# Editing a nanobody against an ArsR/SmtB family transcription factor

The target is an ArsR/SmtB family transcription factor from the Terrabacteria group.

Target sequence: MVTDDVFAVIAEATRRDILVSLRKGDKAVGELVQELEASQPTISKHLKVLPEADLVSMRAQGQKRYYTLNPKPLAGVASWLETFDVAS

Starting nanobody, numbered sequentially rather than by an antibody scheme: EVQLVESGGGLVQPGGSLRLSCTASGMTSGILAMGWYRQAPGNQRELAATIFFGGRTNYADSVKGRFTISRDKNTVYLQMNSLKPEDTAVYYCHLRLDPGIYDYPDYWGQGTQVTVSS

A model of the two together, with the target as the first chain:
């Protein structure tokens, strides 16, 4: 597994859905499960992969764990897409 | 205000095809998912297809392999192939916005009739 390769990490659709859901603020696993209509084991699996590419961070608050989007690695993806002039 | 503009329904023979579209506008937050639910007379509204804006799709078992949902920006399309009489229903566009911690905004279209009969 290529753990810090942002392209490999975002190739999987569920991980992209998680990133989209996190655009507007932090969320706990239960919120992601409900919003994305996915199983908790599936969401938890992907939440272990996303930090490897620095796309998500976790913080504990009380008894819950919250996940936060870090969009910085996506800048490299955006730059790569620009080489193809796909906006027409 | 949030608006959903639906089109593409109608009457078709068994084995035929239709393409539904739904365009969302007027949102104050980002879209998480769009799709269609359907309701035949005497039945409850049931999922037909959903697309999440990261790209994941979800289909009811009864339509898998025959229906394809796709997205272009804030417009979603449902390509319905190999239509059967049991697909006859009103198809409601569904929009789920990113609600934050305190919002749960789901929106529904007015519905589009699809009738499959000879």
């Amino acid at each position: 597994m290529v753990t810090d390769d942002v392209f490999a990490v975002i190739a999987e659709a569920t991980r992209r859905d998680i990133l989209v859901s996190l655009r507007k603020g932090d969320k706990a696993v239960g919120e992601l499960v409900q919003e994305l209509e996915a199983s908790q084991p599936t969401i938890s699996k992907h939440l272990k992969v996303l930090p490897e590419a620095d796309l998500v961070s976790m913080r504990a608050q009380g008894q819950k764990r919250y996940y936060t989007l870090n969009p910085k690695p996506l800048a490299g993806v955006a730059s790569w897409l620009e080489t193809f002039d796909v906006a027409s | 205000e949030v608006q959903l503009v639906e089109s593409g329904g109608g009457l078709v023979q068994p084995g035929g095809s239709l393409r539904l579209s739904c365009t969302a506008s007027g949102m104050t937050s980002g879209i998480l998912a769009m799709g269609w639910y359907r309701q035949a007379p005497g039945n409850q509204r049931e999922l037909a297809a959903t697309i999440f804006f990261g790209g994941r799709t979800n289909y009811a078992d009864s339509v898998k392999g025959r229906f394809t949902i796709s997205r272009d920006k804030n417009t979603v399309y449902l390509q319905m192939n190999s239509l059967k009489p049991e697909d006859t229903a009103v198809y409601y566009c569904h929009l789920r916005l990113d609600p934050g911690i305190y919002d749960y905004p789901d929106y529904w279209g007015q519905g589009t009739q699809v009738t499959v009969s000879s």

Nothing here comes from a binding experiment: every structure and outcome is a computed prediction.

## The binder's three loops

What happens if Asp98→Met replaces an acid in the binder's CDR3 with a flexible, nonpolar side chain? The candidate ranks lower than the parent, meaning the best design so far, which for now is the starting nanobody. Neither can be placed reliably on the target, so contacts cannot explain the drop.

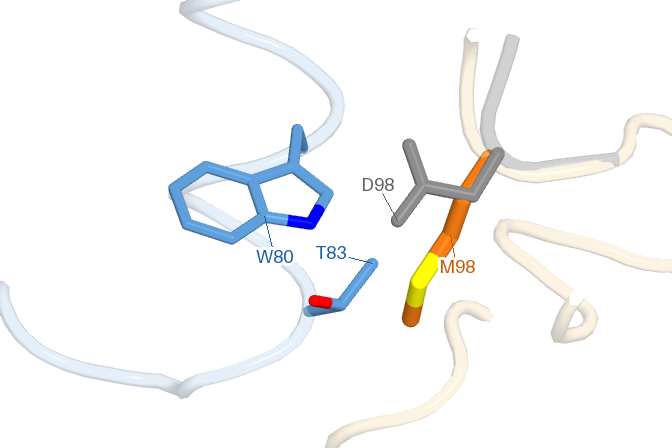
Asp98→Met near target Trp80 and Thr83, with the parent laid onto the new pose, the old side chain in gray, the new in orange and target residues in blue. Throughout, dashed lines are the polar contacts of just the one model drawn; the text follows the consensus of the predictions, so the two can differ.

Suppose CDR1 gains an aromatic ring while CDR2 gives one up: how does Ile31→Trp/Phe52→Ala fare? The calculation disfavors it. The pose remains uncertain, and because the edits arrive together, we cannot assign the loss to either.

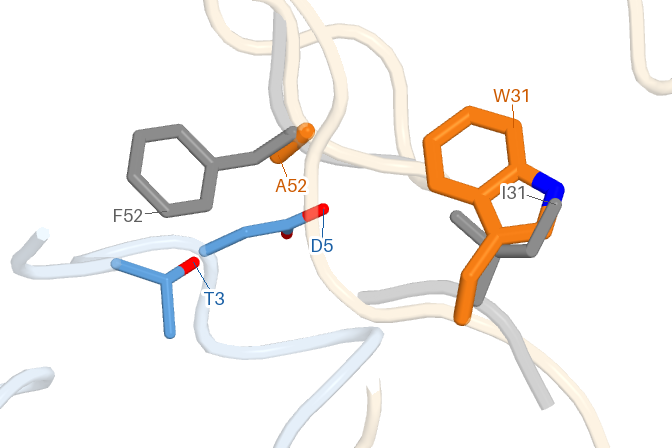
Ile31→Trp/Phe52→Ala with target Thr3 and Asp5, the parent overlaid on the new pose.

Does moving a methyl branch, with Leu32→Ile in CDR1, make a difference? The edit is predicted to be neutral. The model now settles on a pose, with Ile32 against target Ser21, but that brings no advantage in rank, and the parent keeps leucine.

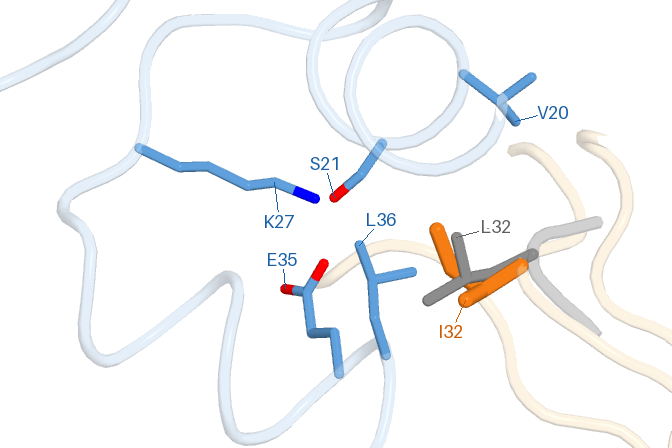
Leu32→Ile among target Val20, Ser21, Lys27, Glu35 and Leu36.

## Along CDR2

Can a smaller hydrophobic side chain stand in for a ring, as in Phe53→Leu? This is predicted to be deleterious. The ring's size or flat face may matter, though there is no dependable pose in which to check.

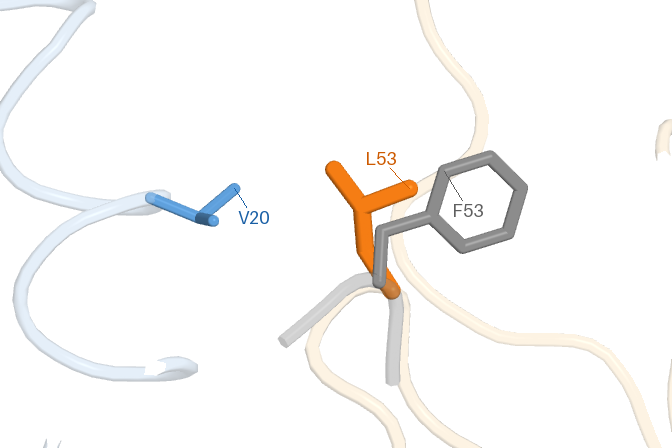
Phe53→Leu beside target Val20.

What about Arg56→Ile, which trades a long cation for a branched hydrocarbon? It ranks lower. Isoleucine's side chain can form neither salt bridges nor hydrogen bonds, but with both placements uncertain, we cannot point to a lost partner.

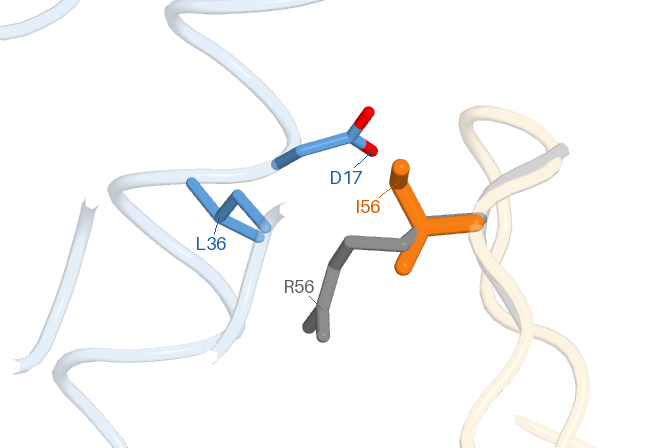
Arg56→Ile with target Asp17 and Leu36, the parent superimposed on the new pose.

And if the positive charge stays, with Arg56→Lys? The calculation disfavors this too, again without a reliable pose. Taken together, the two candidates suggest that charge alone is insufficient here, and that arginine's reach or its broad, hydrogen-bonding guanidinium group matters.

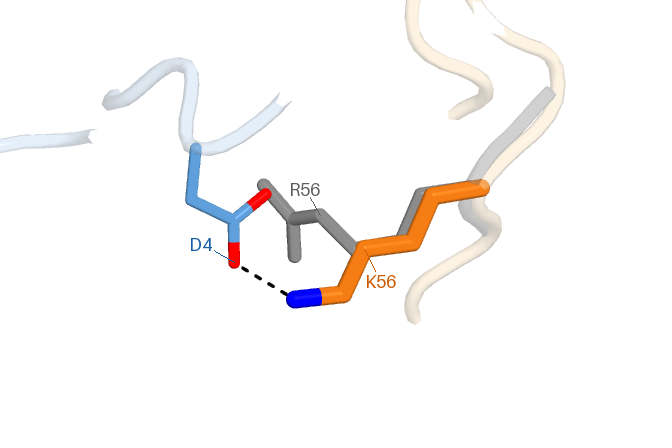
Arg56→Lys near target Asp4, the parent laid onto the new pose.

What follows when Gly54→Leu adds a side chain where there is none? The edit is predicted to be damaging. Leucine takes up room and restricts the backbone, and either could be responsible, but the model is too unsure of the complex to say.

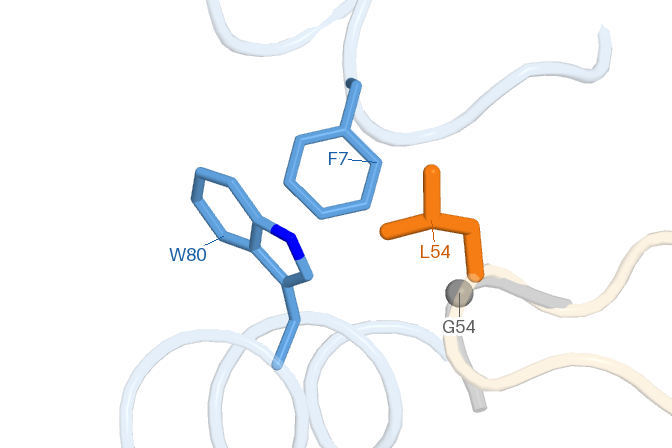
Gly54→Leu with target Phe7 and Trp80, the parent overlaid on the new pose.

## The charges of CDR3

Would an aromatic ring suit CDR3, through Asp98→Phe? The candidate ranks lower and yields no trustworthy contacts. Since methionine and phenylalanine both fall short of aspartate, we may infer that this position prefers a charged or small polar residue.

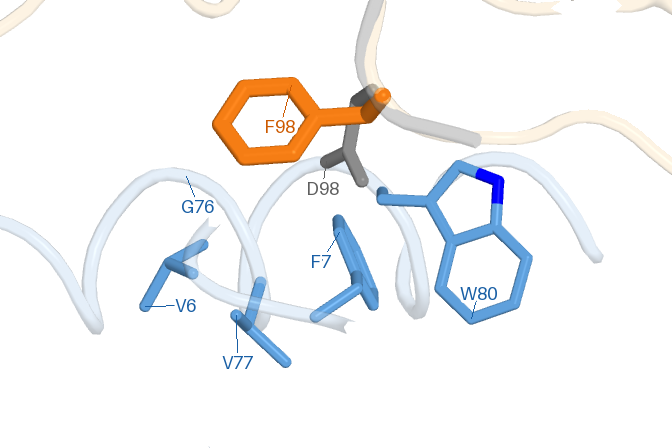
Asp98→Phe with target Val6, Phe7, Gly76, Val77 and Trp80, the parent superimposed on the new pose.

How about Arg96→Gln, which stays polar but drops the charge? It is disfavored by the calculation. Arginine's charge or length may be useful, although the unsettled poses offer no direct evidence.

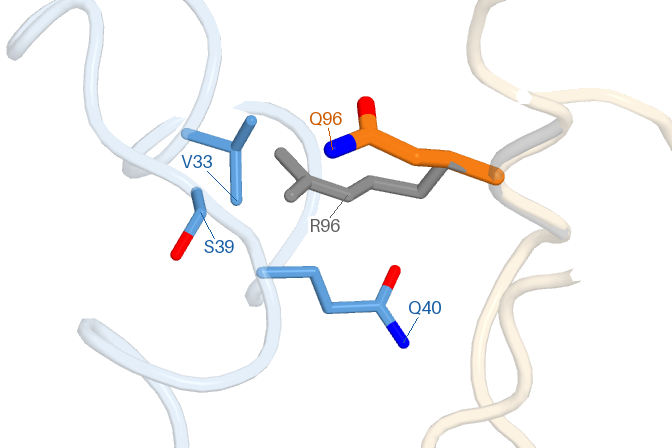
Arg96→Gln near target Val33, Ser39 and Gln40, the parent laid onto the new pose.

## The CDR2 glycines and a nearby ring

What does a small polar side chain do, with Gly54→Ser? It is predicted to be tolerated, ranking about level with the parent. Unlike the parent, this candidate has a defined pose: Ser54 rests against target Ala13 and hydrogen-bonds to target Asp17 through both backbone and side chain. Serine seems to fit here, but without a gain it is not carried forward.

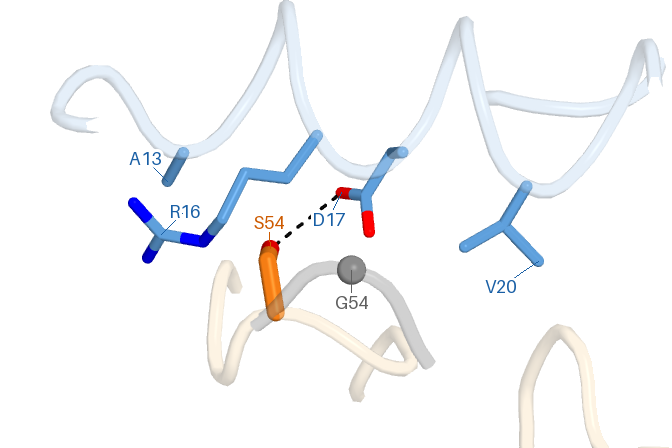
Gly54→Ser among target Ala13, Arg16, Asp17 and Val20.

Does adding a hydroxyl, with Phe52→Tyr, change anything? The prediction is neutral. The placement stays uncertain, so no partner for the hydroxyl can be identified, and phenylalanine remains.

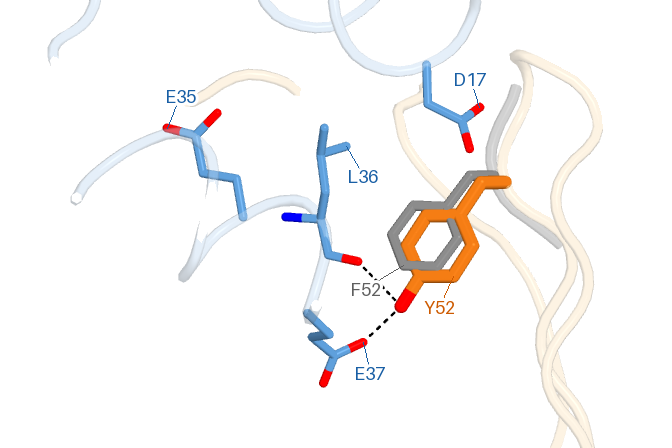
Phe52→Tyr with target Asp17, Glu35, Leu36 and Glu37.

What if both glycines change at once, in Gly54→Phe/Gly55→Ser? The pair ranks lower, with no dependable pose to explain it. Bulk at position 54 would be a reason consistent with the leucine and serine results, but Ser55 could equally contribute.

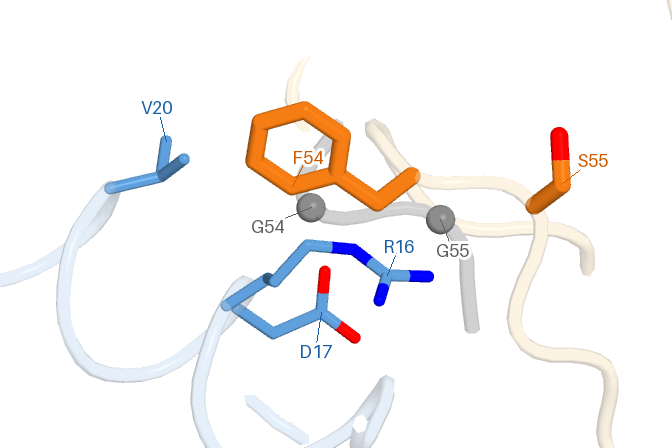
Gly54→Phe/Gly55→Ser beside target Arg16, Asp17 and Val20.

## CDR1 and the middle of CDR3

How does a negative charge in CDR1, from Ser29→Asp, affect the design? It is predicted to be beneficial. Where the parent cannot be placed reliably, Asp29 now lies against target Lys24 and forms a salt bridge with it. Pairing an acid with this loop lysine plausibly helps fix the binder's orientation. This candidate becomes the parent.

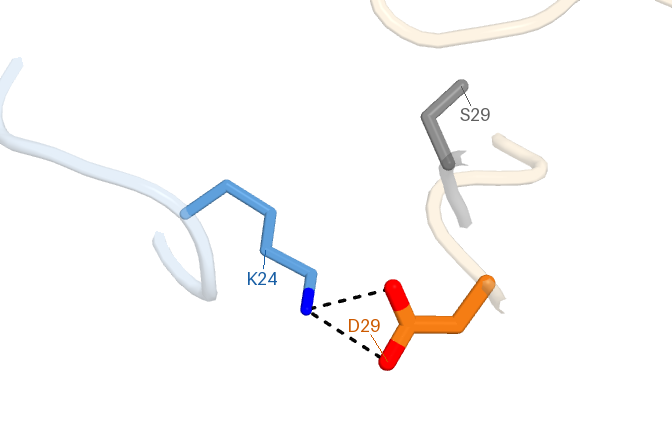
Ser29→Asp with target Lys24, the previous binder overlaid on the new pose.

And a positive charge in CDR3, from Gly100→Arg? The calculation favors it. Gly100 has no consistent contact with the target, whereas Arg100 hydrogen-bonds to the backbone of target Asp26, lies along target Lys27 and forms a salt bridge with target Glu31. Arginine seems suited to spanning this loop and the adjoining helix, with a hydrocarbon stem for packing and a charged tip for polar partners. Arg100 joins Asp29 in the parent.

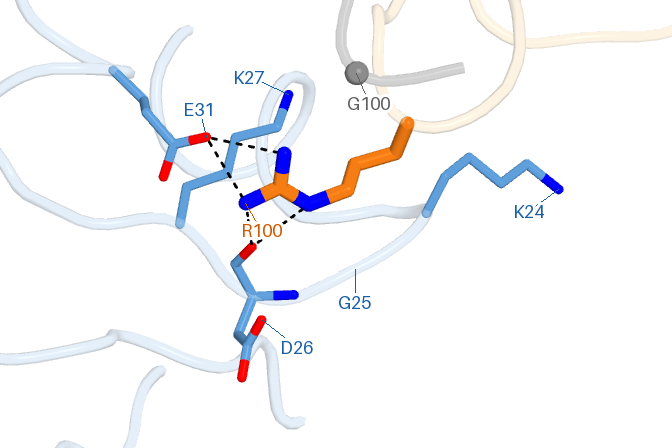
Gly100→Arg among target Lys24, Gly25, Asp26, Lys27 and Glu31.

What happens next door, with Pro99→Ile? The candidate ranks higher, and the edit is kept. Pro99 sits against target Glu35; Ile99 retains that contact, extends to target Glu31 and adds a backbone hydrogen bond to Glu35. The binder's Asp98 also comes to rest against target Lys24. Replacing proline frees a backbone NH and changes the side chain's shape, so both hydrogen bonding and packing may contribute.

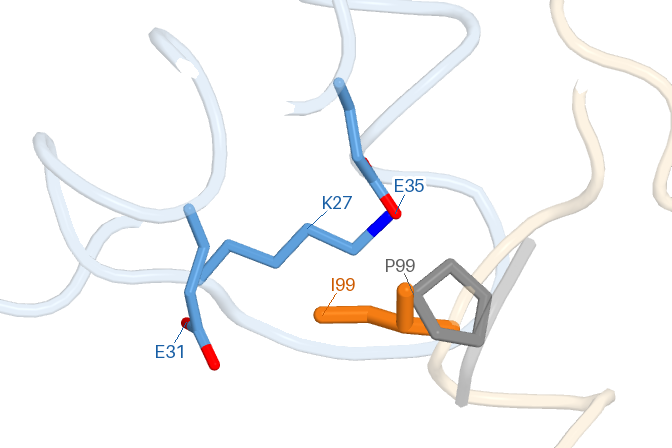
Pro99→Ile with target Lys27, Glu31 and Glu35.

## Leucines and glycines across the loops

How does Leu32→Phe/Asn58→Asp fare, with a ring in CDR1 and an acid in CDR2? It is predicted to be severely damaging. In the parent, Leu32 nestles against target Val20, Ser21 and Glu35, while Asn58 only grazes target Glu37; the candidate loses its defined pose. Phenylalanine might crowd the leucine's site, or aspartate might repel Glu37, and this pair cannot distinguish the two.

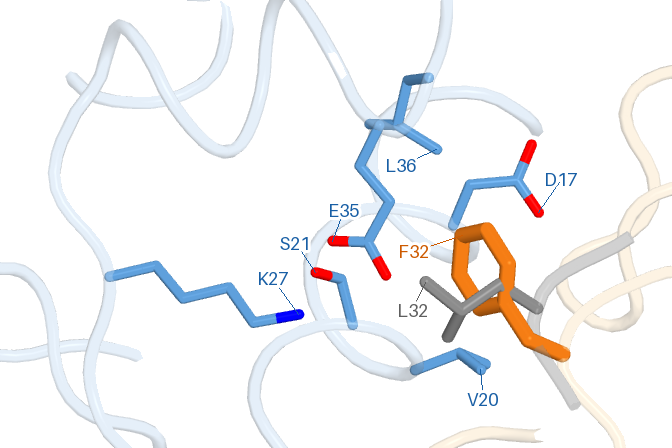
Leu32→Phe among target Asp17, Val20, Ser21, Lys27, Glu35 and Leu36.

What of Gly54→Ala/Leu97→Glu, adding a methyl to CDR2 and an acid to CDR3? This candidate ranks far lower. The parent's Gly54 makes backbone hydrogen bonds to target Arg16 and Asp17, and its Leu97 brushes target Glu35, but after the edits no reliable placement remains. Alanine could disturb the close backbone approach, or glutamate could be repelled by Glu35. Serine's tolerance at position 54, albeit in an earlier parent, cautions against blaming the methyl alone.

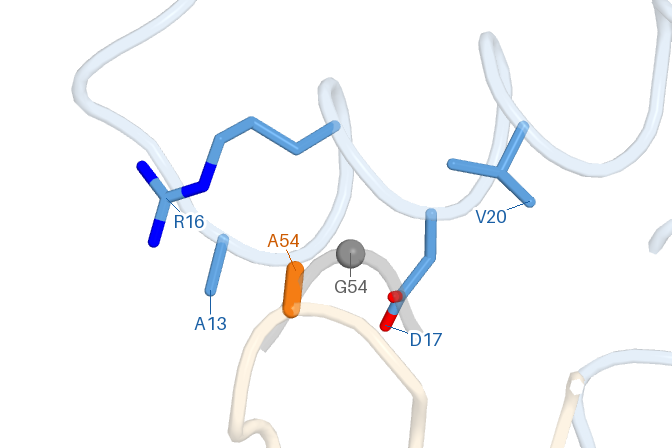
Gly54→Ala with target Ala13, Arg16, Asp17 and Val20.

What does one methyl group do in CDR1, with Gly30→Ala? The calculation strongly disfavors it. Gly30 has no lasting target contact, and Ala30 only skims target Arg23, so the larger changes lie elsewhere. The binder's Arg100 gains a salt bridge with target Asp26, but Asp29 loses one that the parent makes with target Arg23, Asp98 leaves target Lys24, and Ile99 leaves target Glu31. The methyl may shift how both CDR1 and CDR3 sit. The parent stays as it is.

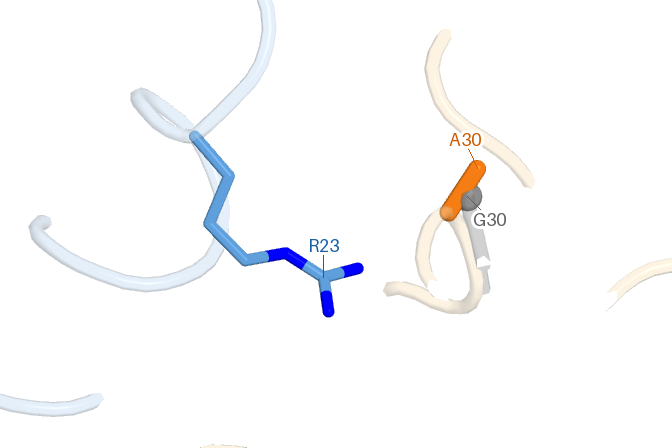
Gly30→Ala beside target Arg23.

And if that edit comes with a side chain removed from CDR3, as Gly30→Ala/Leu97→Gly? The pair is predicted to be advantageous over the parent, and both edits are kept. Ala30 now rests against target Lys24, and Ile99 gains contact with target Lys27. Gly97, like the leucine it replaces, hardly meets target Glu35. The bridge from Asp29 to target Arg23 is again lost, so that loss alone is unlikely to explain the previous result.

Because these two candidates differ only at position 97, Leu97→Gly accounts for the reversal when Ala30 is present. Its own contacts do not show why; perhaps it gives the loops room or flexibility to accommodate the methyl. Its effect without Ala30 is untested.

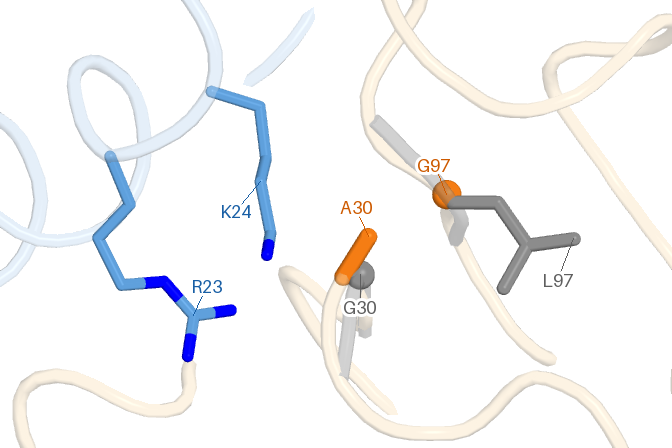
Gly30→Ala/Leu97→Gly with target Arg23 and Lys24.

## The whole interface

The best design carries Ser29→Asp/Gly30→Ala/Leu97→Gly/Pro99→Ile/Gly100→Arg. It ranks far higher than the starting nanobody, and its interface is predicted with confidence.

Final sequence: EVQLVESGGGLVQPGGSLRLSCTASGMTDAILAMGWYRQAPGNQRELAATIFFGGRTNYADSVKGRFTISRDKNTVYLQMNSLKPEDTAVYYCHLRGDIRIYDYPDYWGQGTQVTVSS

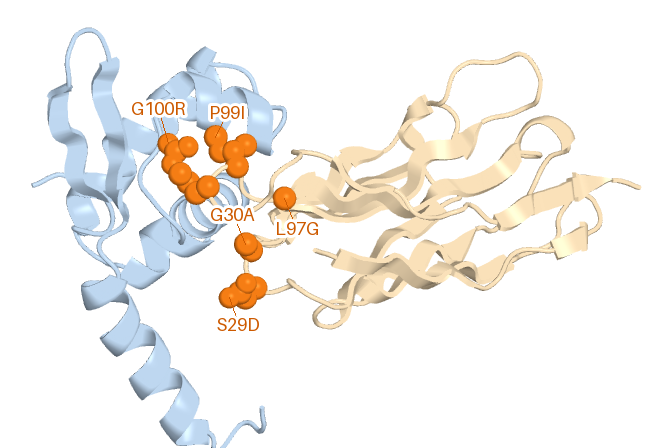
The final complex, with the target in pale blue, the binder in pale orange and side chains that differ from the start as orange spheres.

What, then, does this target want from a binder? Around its loop from Lys24 to Lys27 and the helix that follows, the predictions favor complementary charges supported by packing. That means an acid at binder position 29 for target Lys24, an arginine at 100 for target Glu31 and the Asp26 backbone, and isoleucine in place of proline at 99, against target Lys27, Glu31 and Glu35. The binder's Asp98 pairs with target Lys27, despite lying near the like-charged target Glu35. In CDR1, the backbones of Asp29 and Ile31 hydrogen-bond to target Arg23.

Inherited residues carry much of the remaining modelled interface. The binder's aliphatic Leu32 covers target Val20, Ser21 and Glu35, and its aromatic Phe52 meets target Asp17, Leu36 and Glu37. The backbones of Gly54 and Gly55 hydrogen-bond to target Asp17. The predictions favor keeping arginine at binder positions 56 and 96, where it forms salt bridges with target Asp17 and Glu37 respectively and also hydrogen-bonds to the target's backbone.

The predictions argue against hydrophobic residues at binder position 98, bulk at 54 and leucine at 53, though these lessons, like those for Arg56 and Arg96, come from candidates with uncertain poses. They strongly disfavor the pairs Leu32→Phe/Asn58→Asp and Gly54→Ala/Leu97→Glu. Among these candidates, they favor alanine at binder position 30 only when glycine accompanies it at 97.